User: The target is a bacterial CENP-V/GFA domain-containing protein, and the binder is a nanobody, numbered sequentially along its chain rather than by an antibody scheme.

Target: MSKQMKLTGRCLCGAVKFVGTANEPKVAACHCDMCRRWSSGPYFEVSCEDVVFDGEDSIAKFRSSDWAERGFCKKCGSNLFYHLFESSELQMAAGLLDDQSELHLSLQVFVDRKPPFYTLANATKTMTAAEVYAAYAQPPE

Starting design: QLQLVESGGGLVQAGGSMRLSCAASRNLGSYVMGWHRQAPGKQRELVAKIFLKFTYYADSVKGRFTISRDNTKNTVYLQMNSLKVEDTAVYYCAALAPFIFEEYWGQGTQVTVSS

Predicted complex (target, then binder):
Amino acid sequence: MSKQMKLTGRCLCGAVKFVGTANEPKVAACHCDMCRRWSSGPYFEVSCEDVVFDGEDSIAKFRSSDWAERGFCKKCGSNLFYHLFESSELQMAAGLLDDQSELHLSLQVFVDRKPPFYTLANATKTMTAAEVYAAYAQPPE
Amino acid sequence: QLQLVESGGGLVQAGGSMRLSCAASRNLGSYVMGWHRQAPGKQRELVAKIFLKFTYYADSVKGRFTISRDNTKNTVYLQMNSLKVEDTAVYYCAALAPFIFEEYWGQGTQVTVSS
């Protein structure tokens, strides 16, 4: 049986709290230009389903493409999630989680877009931008 | 557990048409869905895939094959026109979970194009 985890978390100021479920305690890091501009570093994400928020009135959303939006707390600015509209899952910002002790970094994407001033020491599967676009049926840019 | 079941294969004459279907056990609208094929003695190759509104086709099938999906039926289709003997293969449906990049595969359906 896969090991499902109940996850809880909150934004910096506490105005937004959430509960959700992850099927595995895996973190992915996205190094793309948009994620780095948004997060001032890679966006570390956990795929969560059945997410329930407390404090929804404090959530602002930015439609970052025709198919996705990014959520953040309008009081403190904490990044909350990336949401592909057709998905029932949210890619929650890993830093929001109350207990991060069982999480492990398993994947890095857009590694060829990462600036040279940092390198993550974890041994992980990696994908370049071209590999990600090929997986998503998008032409390379 | 995610299950993919292909159907619609069989024997067809060169120049003919055939439509393959891939039924998923649940809604996969956010997944990358694709068709791959493996001819005898050859490596499996990508034929077509679809993600949201984006499609990709291998050069060998462009203009002849069309991938589409119907999310209300949890089904992905491959419409194959102007079939050639070279299109003879086992065709596999594949699904790729976004963000975690885990792959799921069907059992395959045989397509045989006779001259």

How does this design sit on the target?

Model: All structures and outcomes here are computed, not measured. The binder's V32, F51, P98 and F101 gather around Y136 on a target helix. Binder F99 lies against target strand residues Y82, L84 and Q91, while binder L52 and F54 meet target loop residue W67. Each variant is compared with the template, the best design so far.

User: How should the L96→K variant rank against the starting template?

Model: Far below it in predicted binding. L96 in CDR3 rests against target A135, and with lysine the binder has no reliable placement. A charge is probably costly beside that small nonpolar side chain.

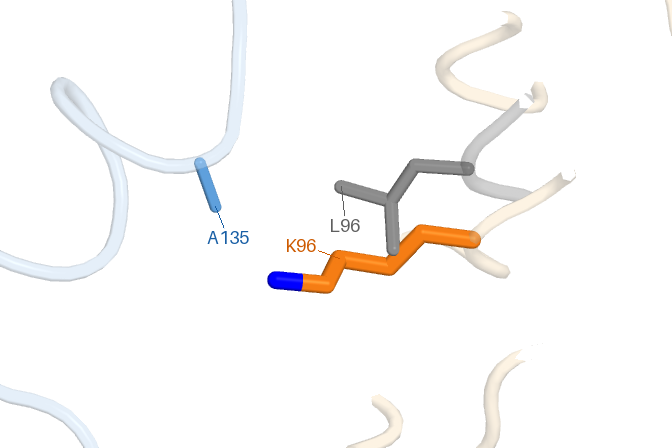
L96→K beside target A135, with the old side chain gray, the new one orange and target residues blue. Here and below, any dashes link polar atoms that lie close in one sampled model; the description keeps to bonds found in a majority of the models.

User: What happens to affinity with K49→R and E102→Y together?

Model: Predicted affinity falls sharply. In the template, K49 in CDR2 hydrogen-bonds to the backbone of target A134, and E102 in CDR3 forms a salt bridge with target K26. Tyrosine cannot keep that charge pair, but the variant gives no dependable structure, and neither edit can be blamed alone.

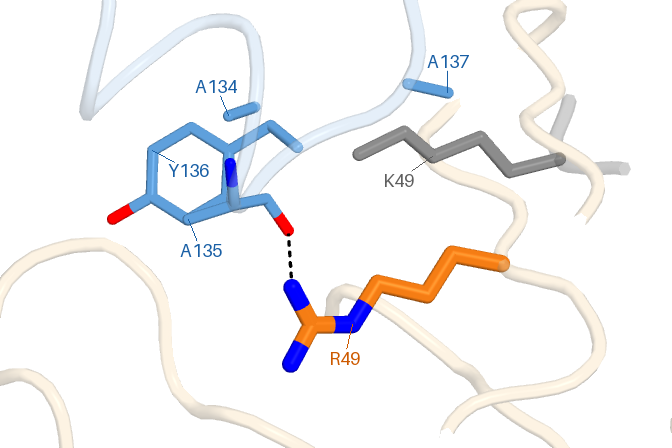
K49→R beside target A134, A135, Y136 and A137.

User: Is S30→R expected to keep, gain or lose binding?

Model: It is expected to lose binding. S30 in CDR1 sits against target loop residue S87. Arginine may be too bulky there, though the modelled complex is too uncertain to show it.

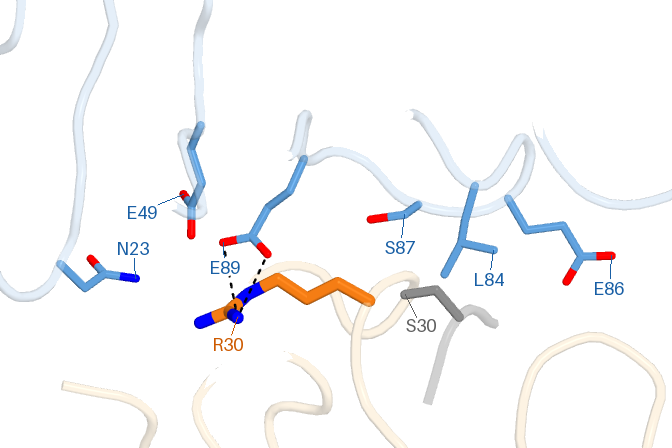
S30→R with target residues including E86, S87 and E89.

User: Where does A97→H rank?

Model: Far above the template in predicted binding, so it is carried forward. A97 in CDR3 has no stable target contact, whereas histidine lies against target E89 and hydrogen-bonds to it. The gain plausibly comes from giving that carboxylate a donor within reach.

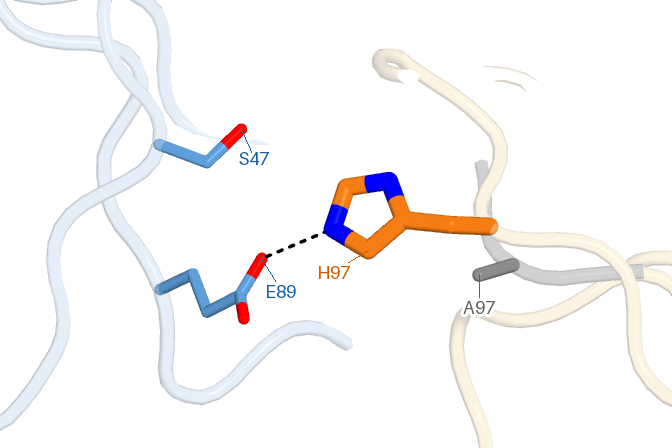
A97→H beside target S47 and E89.

User: What does H97→F do to affinity?

Model: Predicted affinity drops steeply, so histidine stays. Phenylalanine touches target S47 and E89 but loses the hydrogen bond. Among other shifts, binder F99 leaves target Y82 and binder F101 leaves target Y136. A ring alone apparently cannot replace a polar partner for the glutamate.

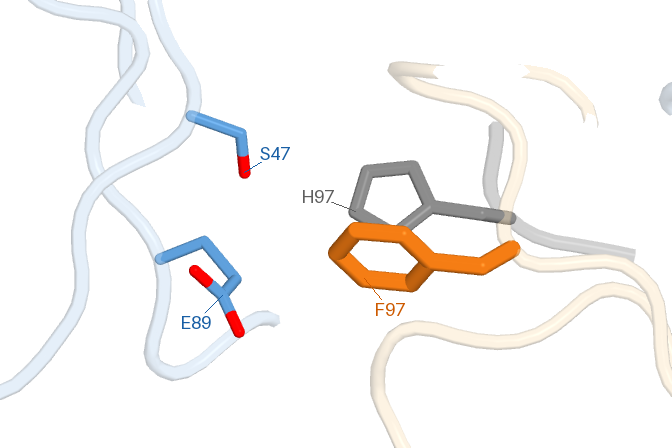
H97→F beside target S47 and E89.

User: Would P98→V with E102→H keep, gain or lose binding?

Model: It is predicted to gain binding, and both CDR3 edits join the template. Like proline, V98 contacts target Y136 and hydrogen-bonds to it through the backbone. Binder H102 only grazes target E24 and K26, giving up the salt bridge but also removing a negative charge near E24. Elsewhere, binder N27 gains contact with target S88, and binder S30 a hydrogen bond to target S87. Reduced repulsion or a more adaptable loop could help, but the two edits' effects are not separated.

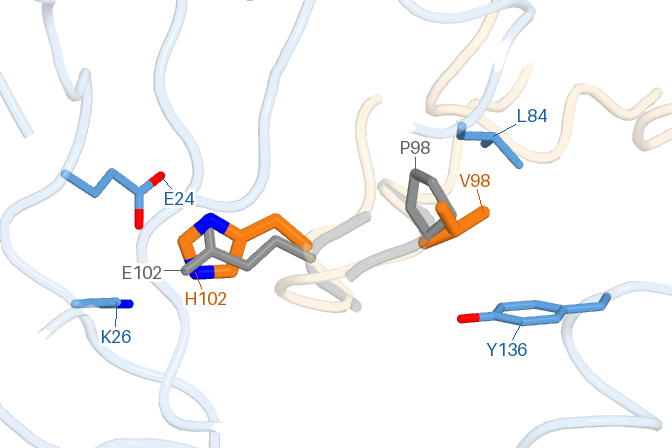
P98→V and E102→H with target E24, K26, L84 and Y136.

User: How does V32→L compare with this template?

Model: Its predicted binding ranks far below. Both side chains at this CDR1 position touch target Y136, but binder F101 loses target V132 and binder F54 loses target A137, while other contacts form. The longer leucine may disturb how the helix is seated.

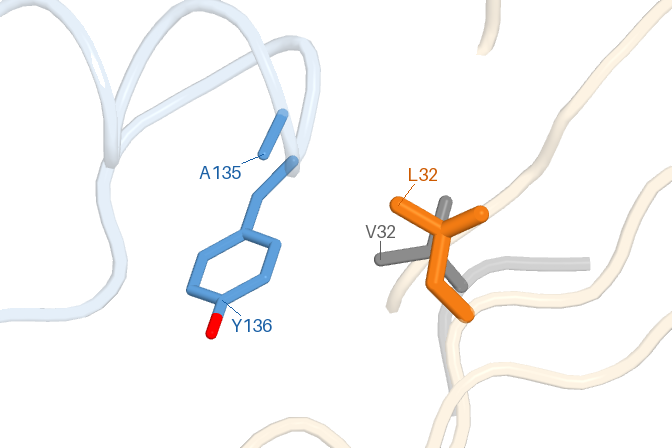
V32→L beside target A135 and Y136.

User: What happens to affinity with V32→W and F51→Y?

Model: Computed affinity falls a long way, and no convincing complex emerges. In the template, both binder residues touch target Y136, and F51 in CDR2 also meets target L84. A large indole or an added hydroxyl could crowd this site, and either or both may be responsible.

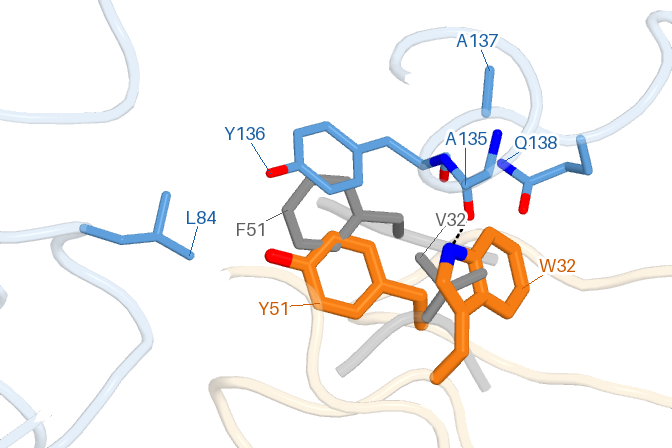
V32→W and F51→Y with target residues including L84, A135 and Y136.

User: Is R26→K with V32→L likely to keep, gain or lose binding?

Model: A loss is predicted. In CDR1, lysine preserves arginine's salt bridge with target E49, but L32 only brushes target A135, without valine's contact with target Y136. Leucine is the likelier cause, since it also does badly alone.

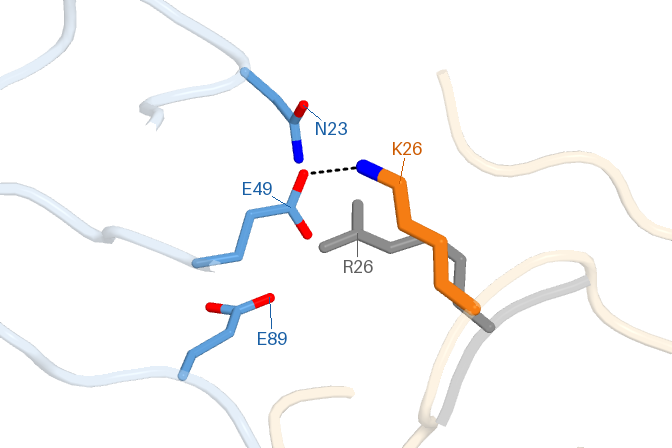
R26→K beside target N23, E49 and E89.

User: Where does R26→Y rank?

Model: About level in predicted binding, so the template keeps arginine. Tyrosine gives up the salt bridge, rests against target E49 and hydrogen-bonds to target S88. These contacts may offset the lost charge pair.

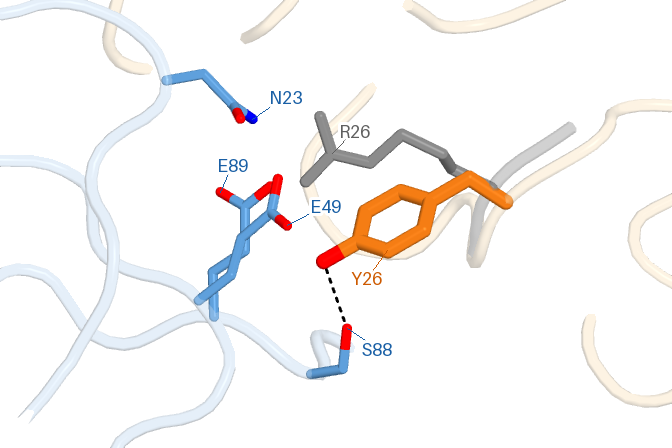
R26→Y beside target N23, E49, S88 and E89.

User: How does affinity respond to F51→I with Y56→L?

Model: Predicted affinity falls heavily. In CDR2, isoleucine hardly reaches target Y136, whereas phenylalanine spans target L84 and Y136. Binder L56 makes fuller contact with target A137 than tyrosine does, while binder F54 loses that contact. Removing the ring at 51 plausibly leaves a hydrophobic gap, though that edit is not tested alone.

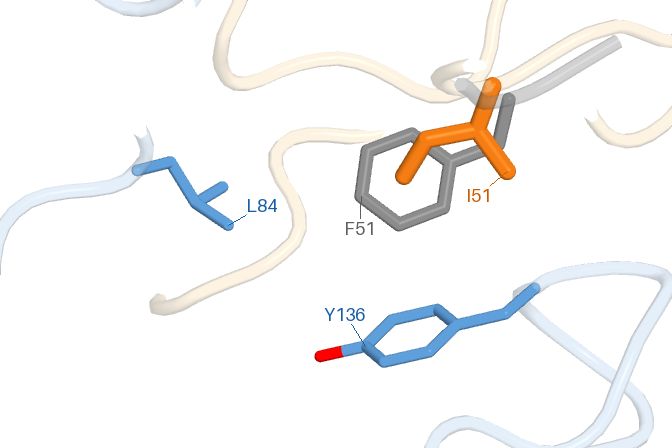
F51→I beside target L84 and Y136.

User: Should G29→N keep, gain or lose binding?

Model: It is expected to lose a great deal. G29 in CDR1 skims target L84, E86 and S87. Asparagine hydrogen-bonds to the backbone of target E86, but the binder's framework N71 loses its own bond to that residue, and binder N27 leaves target S88. Glycine's small size or backbone freedom may let those contacts form.

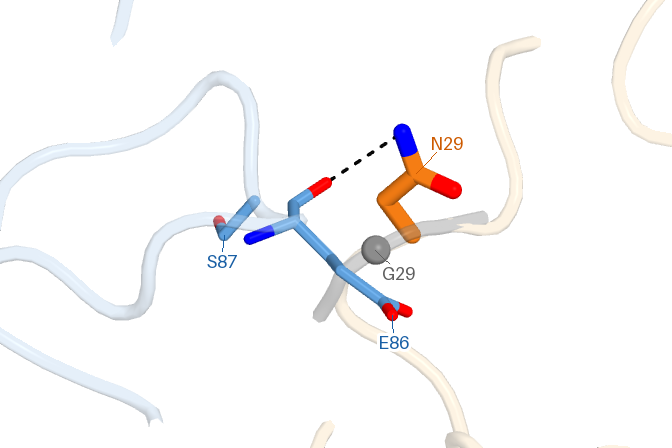
G29→N beside target E86 and S87.

User: How does S30→Q rank against the template?

Model: Roughly level in modelled binding, so serine stays. Serine hydrogen-bonds to target S87, and glutamine extends this to target S88 and E89. The added bonds may only repay the cost of shedding water and immobilizing a longer side chain.

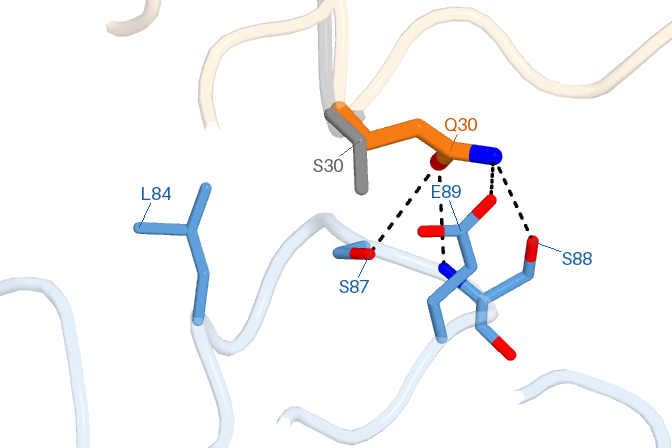
S30→Q beside target L84, S87, S88 and E89.

User: What do F54→N and H102→E do to affinity?

Model: Predicted affinity holds about steady, and the template is unchanged. Binder F54 lies against target W67, A137, Q138 and P139. Asparagine retains A137 and Q138 and adds a hydrogen bond to the backbone of target Y136, while binder E102 restores the salt bridge with target K26. Both edits may be neutral, or their effects may cancel.

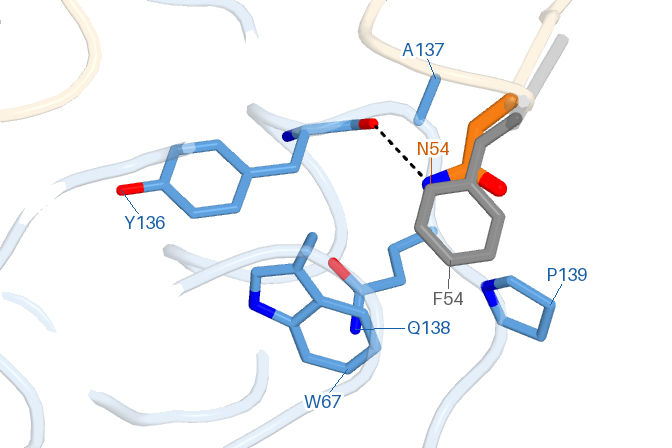
F54→N beside target W67, Y136, A137, Q138 and P139.

User: Would Y31→Q with Y104→V keep, gain or lose binding?

Model: It is predicted to lose binding. Binder Y31 and Y104 make only glancing contact with target E89 and E24, respectively, and neither replacement holds a target contact. The contacts explain little here, though the rings may support the binder's own loops.

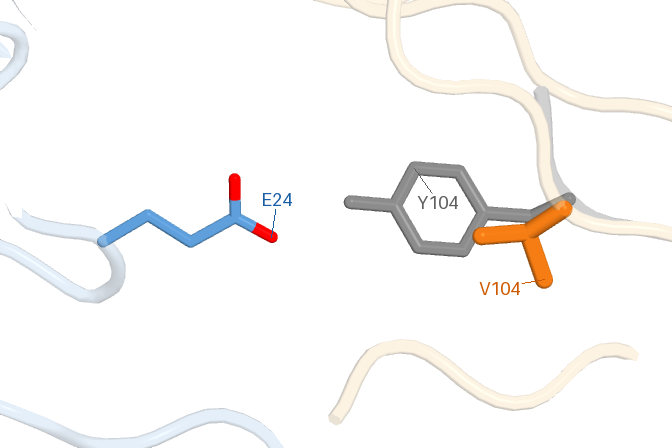
Y104→V beside target E24.

User: Which design ranks highest overall?

Model: The one carrying A97→H, P98→V and E102→H. Its interface is confidently modelled, and its predicted binding is far better than the starting design's.

Final design: QLQLVESGGGLVQAGGSMRLSCAASRNLGSYVMGWHRQAPGKQRELVAKIFLKFTYYADSVKGRFTISRDNTKNTVYLQMNSLKVEDTAVYYCAALHVFIFHEYWGQGTQVTVSS

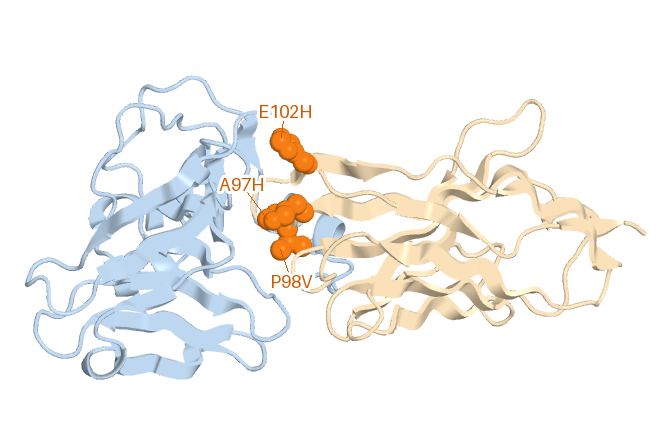
The whole final complex, with the target pale blue, the binder pale orange and side chains that differ from the start as orange spheres.

User: What does this target want from a binder?

Model: The predictions favor a closely fitted nonpolar surface around target Y136 and L84, with compact valines at binder positions 32 and 98 and phenylalanine at 51. Binder F99 and F101 extend that surface onto the target's strands, although neither is varied. Beside it, they favor a hydrogen-bonding partner for target E89, supplied by histidine at binder position 97.

They also favor keeping the binder's glycine at 29 and leucine at 96. Support for binder K49, Y31, Y104 and H102, as for F51 and V98, comes only from paired edits. There is room for tyrosine at 26, glutamine at 30, or asparagine at 54 together with glutamate at 102, without a clear gain.

The binder edits they disfavor are extra bulk at 32, lysine at 96, arginine at 30, phenylalanine at 97 and asparagine at 29. An added hydrogen bond does not by itself improve predicted binding, so each should be weighed against the contacts it displaces.